# Fitting a two-helix minibinder to a 4Fe-4S dicluster protein

A cysteine flanked by glycine and arginine marks one loop of this binding site. The target is a 4Fe-4S dicluster domain-containing protein from Desulfovibrionales, and the binder has 69 residues. Every structure and binding effect described here is computed, not measured.

Target: MAMQNFSIIVRPELCVGCRQCMIRCAEAHSGQKELSASIRETPLAKPRVYVVEAPGNKPFPSKCRHCEPAPCQSVCIPGAIRSDIYPGLKVVDPDLCIGCTMCAMACPYYAIRFFQDWKSPEKFKTAIKCDGCYERLELGLIPACAQACKTGAITWGDENLIWETATSNMDLGLYEPGK

Starting binder: NKKIRRIRRIIRILIRDFRYLFLYLIRYYIQSGGGDEEEIIKRVKRRFRRIKRNMIRAMRRIIRILLQQ

Folding the sequences together gives this model.
């Protein structure tokens, strides 16, 4: 039976602000999908996770939480934010996005930004947000941000199972899921 | 021995990827904004100092955790 409640879990108390999640997310969404080559692309692939500063100068990996219901989806007039691509994920279809920025204004986590995409560098800026790395998931890989995180601040898997494991058996940077 | 090799590999990956983070941030801010290139470089240098401290903390925290095992 396939797992139904897979998600990317953020435990900000474990974040040390190293930003490896940001750079590996950008690499995974690049054309070259290789770190040194991807940083030379024009336009540069953008991260879907950003390490920001929370109260108390604490680092916090801020990203889309794939809400249900999703405010961004509710305000998206052209229907570009889809829930039919992968179970539990809200994914932007760049061909339908008109660049109106309504989704960014509606997002309570400020997880949506507007950039030119490397796949269509001549096009106007469209919404870019976390897509759960669904293409990597289809290849049997884990999300790039979870793979990059060495402290366990970002993990992936069954939400119920991860929660119990994280509570009783903390993974503090040695977690290498998908192997 | 396996634990020590894993720790060394993790640290080497962090150091290597740290070099690319600086280059990435410079290109990121140049592409994302207009404005004077010198002001962009100054802004990136300020942000990078904070990131550098965070990377040192990350390495120290990983070492501390592994030494407790």
């Amino acid at each position: 039976m396939a797992m139904q409640n897979f998600s990317i879990i953020v435990r900000p108390e474990l974040c040390v602000g190293c930003r490896q999640c940001m750079i590996r997310c950008a690499e995974a969404h690049s054309g070259q999908k290789e770190l040194s080559a991807s940083i030379r692309e024009t336009p540069l692939a953008k991260p879907r996770v950003y390490v920001v500063e929370a109260p108390g100068n604490k680092p916090f990996p801020s990203k889309c939480r794939h809400c249900e219901p999703a405010p961004c989806q509710s305000v998206c007039i052209p229907g570009a934010i889809r829930s039919d691509i992968y179970p539990g994920l809200k994914v932007v279809d760049p061909d339908l996005c008109i660049g109106c920025t309504m989704c960014a204004m509606a997002c309570p986590y400020y997880a949506i930004r507007f950039f030119q995409d490397w796949k269509s560098p001549e096009k106007f800026k469209t919404a870019i947000k976390c897509d759960g790395c669904y293409e990597r998931l289809e290849l049997g890989l884990i999300p790039a941000c979870a793979q990059a995180c060495k402290t366990g601040a970002i993990t992936w898997g069954d939400e119920n199972l991860i929660w119990e494991t994280a509570t009783s058996n903390m993974d503090l940077g040695l977690y290498e899921p998908g192997k | 021995n396996k634990k020590i090799r894993r720790i060394r590999r993790i640290i080497r990956i962090l150091i290597r990827d740290f070099r690319y983070l600086f280059l990435y941030l410079i290109r990121y801010y140049i592409q994302s904004g207009g404005g004077d290139e010198e002001e962009i470089i100054k802004r990136v240098k300020r942000r990078f100092r904070r990131i550098k401290r965070n990377m040192i903390r990350a390495m120290r925290r990983i070492i501390r955790i592994l030494l407790q095992q």

Initially, the binder's first helix runs from target Q20 toward the loop spanning E41 to P47, while its second lies along the cysteine loop, C15 to R19. Substitutions always refer to the binder, and each candidate builds on the best design so far.

## Around the cysteine loop

Does the binder attach better after L66I?

Prediction: No, about as before. Neither side chain at this second-helix position keeps contact with the target, so the swap probably has little to disturb. The starting design stays.

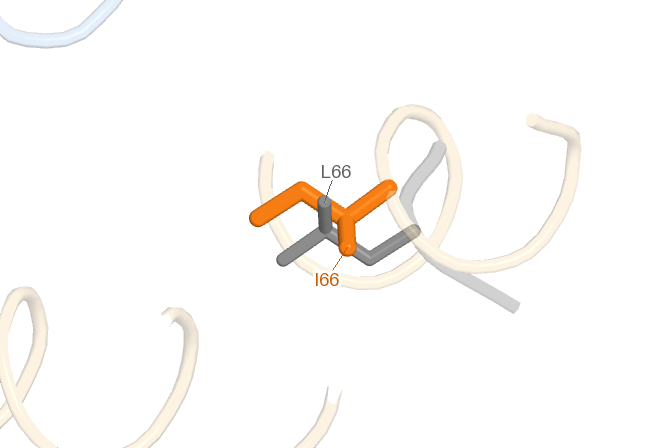
L66I, with the old binder overlaid on the new pose, the old side chain gray and the new orange; no target residue (otherwise blue) is near enough to draw. Throughout, dashed lines are the polar contacts of just the one model drawn; the discussion ignores those that don't recur across predictions.

How does I62L compare with the best design so far?

Prediction: It probably outperforms it. In the second helix, isoleucine only grazes target K150, whereas leucine rests against target L14 and V16. Branching farther from the backbone may help it reach this hydrophobic patch. Binder R16 also leaves the like-charged target R24, though binder D17 loses its salt bridge there. I62L is carried forward.

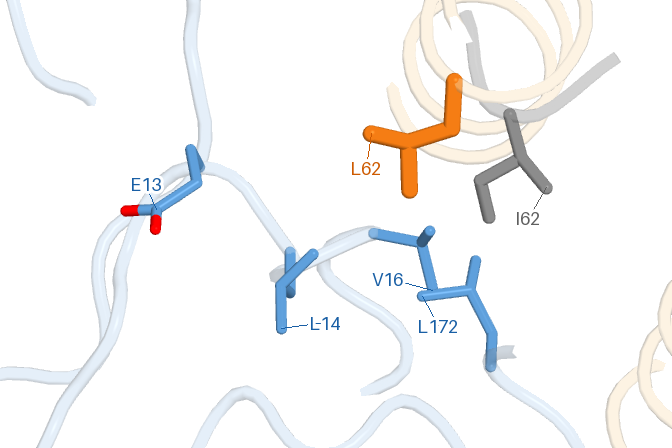
I62L, old binder overlaid on the new pose, with target E13, L14, V16 and L172.

Would L14M with R61V outcompete the best design so far?

Prediction: No, it would plausibly lose badly. First-helix position 14 trades target C18 for K150, while position 61 trades glancing contacts with target E13 and C15 for others with V16 and T151. Losing hydrophobic cover on the cysteine may matter, but neither substitution is isolated. Both are dropped.

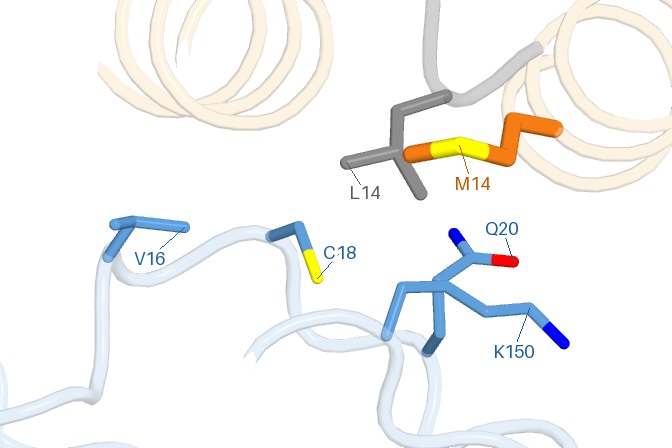
L14M with target V16, C18, Q20 and K150.

## Across both helices

Would I regret ordering L14I with Y28T?

Prediction: Probably; binding gets much worse. Position 14 again leaves target C18, this time for Q20. Farther along the first helix, the tyrosine lies against target K46 and F115, but the small threonine merely brushes L44. The binder shifts, perhaps for want of these supports. Neither substitution is kept.

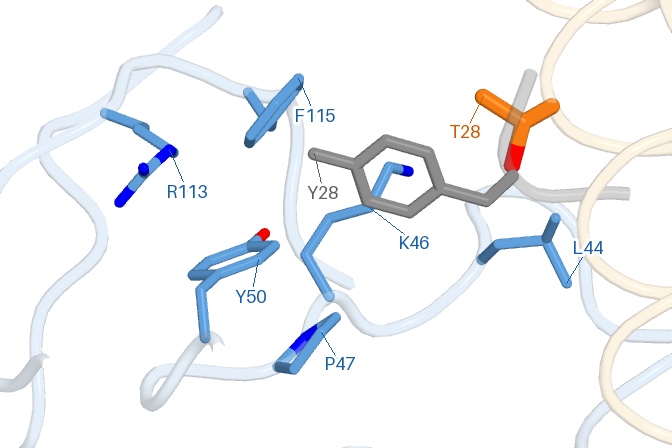
Y28T with target L44, K46, P47, Y50, R113 and F115.

Where should S32D with I51V rank for binding?

Prediction: Far below the best design so far. The aspartate, closing the first helix, skims target K46 and F115, where serine has no lasting contact. In the second helix, valine appears too short to reach target R19 as isoleucine does. Either could be responsible, and both are discarded.

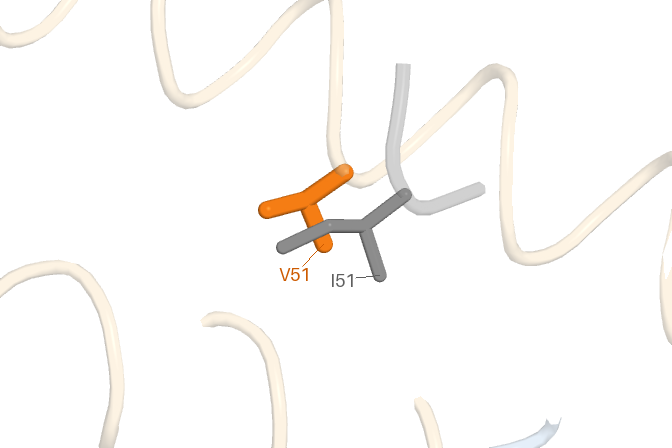
I51V, old binder overlaid on the new pose, with no target residue near enough to draw.

Do N54Q and R61F together tighten attachment?

Prediction: No, they weaken it greatly. Glutamine keeps the hydrogen bond to target E53 and adds one to R19, while phenylalanine settles on target V16. However, binder M55 and M59 lose that valine, so the ring may be displacing its second-helix neighbors. The pair is set aside.

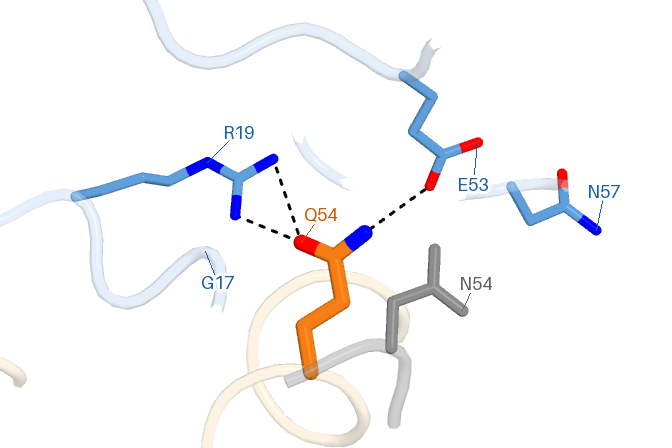
N54Q with target G17, R19, E53 and N57.

How does Y28L with L62I measure up?

Prediction: It probably falls far short of the best design so far. Leucine 28 touches target L44 and K46 but misses F115, and the restored isoleucine 62 holds target V16 without L14. Undoing the earlier gain likely contributes, leaving the tyrosine's share uncertain. Neither is kept.

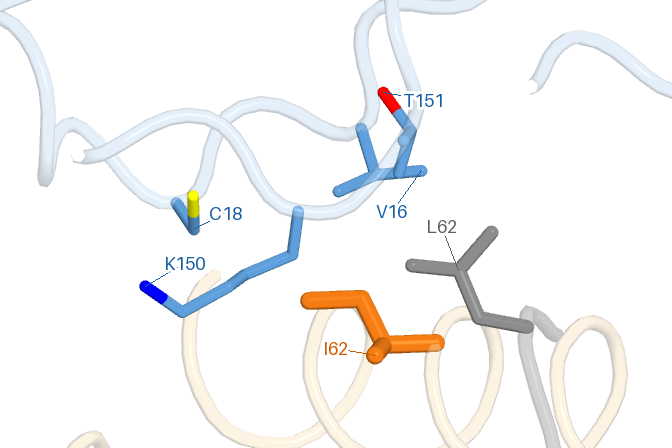
L62I, old binder overlaid on the new pose, with target V16, C18, K150 and T151.

## Along the first helix

Would R27A outcompete the best design so far?

Prediction: No, it would plausibly lose by a wide margin. The arginine hydrogen-bonds to the backbone of target I39, R40 and E41, and to T42. Alanine only rests on target L44, and the binder shifts. A long hydrogen-bond donor appears to anchor this stretch, so R27 stays.

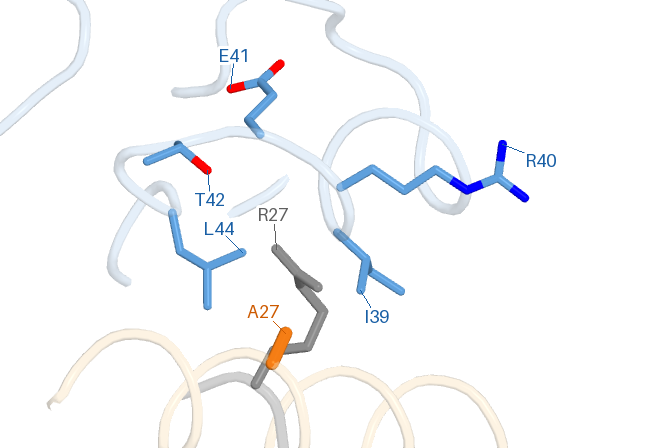
R27A with target I39, R40, E41, T42 and L44.

Is F18L with I51Q an order I would regret?

Prediction: Not really; binding is about unchanged. Leucine covers target C18 as phenylalanine does, and glutamine lies along target R19 as isoleucine does. Together with the valine candidate, this suggests that reach matters more than hydrophobicity at position 51. Neither is adopted.

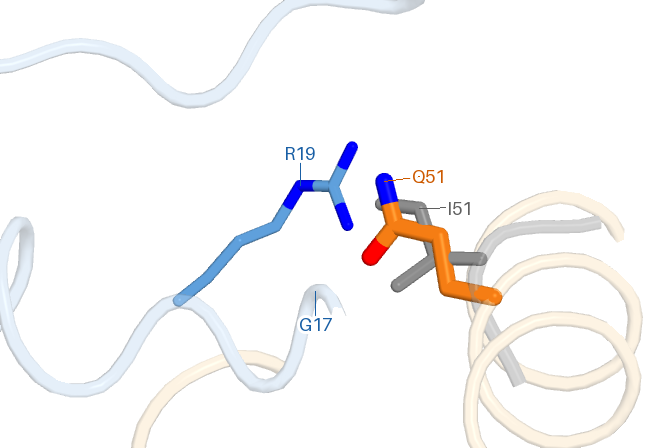
I51Q with target G17 and R19.

How should Y24L be ranked?

Prediction: Far below the best design so far. The tyrosine nestles among target A26, L44 and P47 and hydrogen-bonds to the backbone of A45. Leucine lacks both ring and hydroxyl, which may explain the drop, but this candidate yields no reliable placement from which to read contacts. Y24 stays.

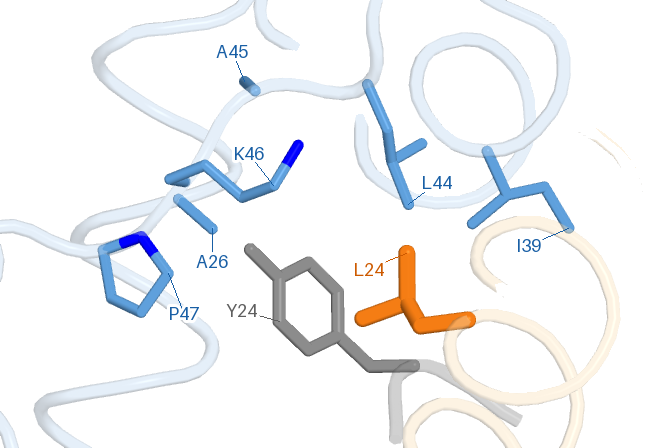
Y24L with target A26, I39, L44, A45, K46 and P47.

Does the binder attach better after Q31F?

Prediction: No, much as before. Glutamine lies against target P43 and L44 and hydrogen-bonds to the backbone of E41 and L44. Phenylalanine keeps only the packing against L44, where its larger nonpolar surface may offset the lost bonds. It is not adopted.

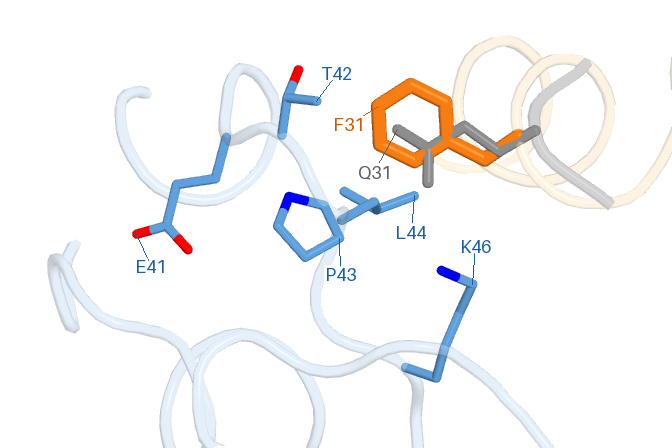
Q31F with target E41, T42, P43, L44 and K46.

How does L21F with R50K compare with the best design so far?

Prediction: It probably underperforms by a long way. Leucine spans target R19 and I23, whereas phenylalanine meets only I23. Lysine loses the second-helix arginine's faint contact with target E53. The binder shifts, possibly to accommodate the ring, though the substitutions cannot be separated. Both are dropped.

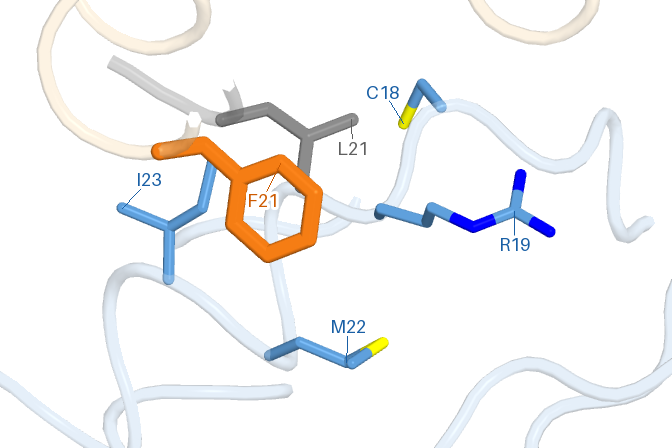
L21F with target C18, R19, M22 and I23.

Would I10V with Y28L win the competition for the target?

Prediction: No, it would plausibly lose heavily. Valine loses the isoleucine's contacts with target K150 and L172, and leucine 28 reaches L44 instead of K46 and F115. Every candidate lacking Y28 fares poorly, suggesting that its ring matters, although each carries another substitution. Neither is kept.

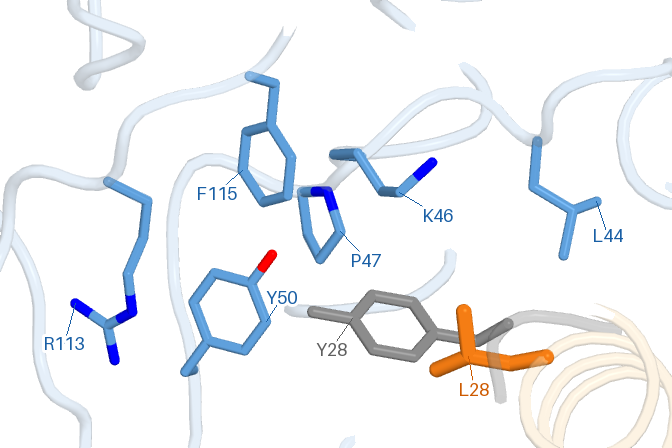
Y28L with target L44, K46, P47, Y50, R113 and F115.

## Along the second helix

Would I regret ordering I65V?

Prediction: Probably; binding gets far worse. Isoleucine only grazes target M170 and valine has no lasting contact, which hardly explains so large a drop. Elsewhere, binder L14, I51 and M55 lose their partners on the cysteine loop, so the effect may be indirect. I65 stays.

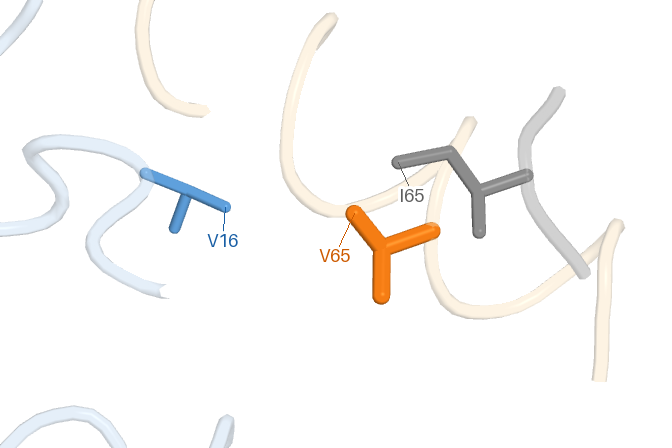
I65V, old binder overlaid on the new pose, with target V16.

Where should A58G with L66I rank?

Prediction: Above the best design so far. Glycine only brushes target V16, against which alanine packs, and position 66 loses the contact with target M170 that leucine makes in the best design so far. Meanwhile binder M55 gains target G17, R61 hydrogen-bonds to the backbone of C15, and L62 gains T151. Removing a methyl group may let the helix settle against the loop. L66I alone changes little in the starting design, which points toward the glycine without proving it. Both are carried forward.

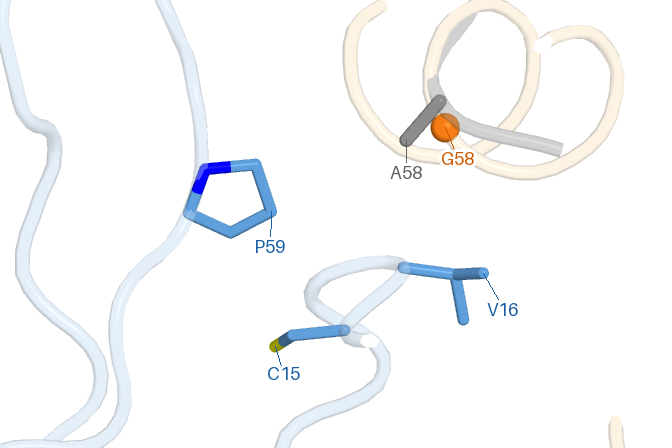
A58G with target C15, V16 and P59.

## What the target wants from a binder

The overall best design combines A58G, I62L and L66I and is predicted to bind far better than the start.

Final binder: NKKIRRIRRIIRILIRDFRYLFLYLIRYYIQSGGGDEEEIIKRVKRRFRRIKRNMIRGMRRLIRIILQQ

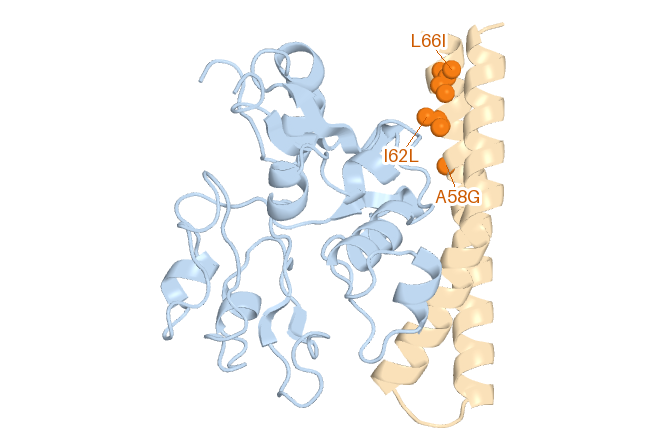
The final complex, with the target pale blue, the binder pale orange and side chains that differ from the start as orange spheres.

On the binder's first helix, the predictions most clearly favor Y24, for its ring and backbone hydrogen bond, and R27, for its bonds to target I39 through T42. Paired substitutions lend weaker support to aromatic Y28 against target K46 and F115, and to aliphatic I10, L14 and L21. Positions 18 and 31 appear more tolerant.

On the second helix, they favor leucine at 62 against target L14 and V16, isoleucine at 65, enough length at 51 to reach target R19, and probably glycine at 58.

They disfavor shrinking the side chains at 24, 27 and 65, and possibly adding rings at 21 or 61. They also caution against poses that bring binder R16 near target R24, an arrangement that recurs among the poorer candidates, whether as cause or symptom.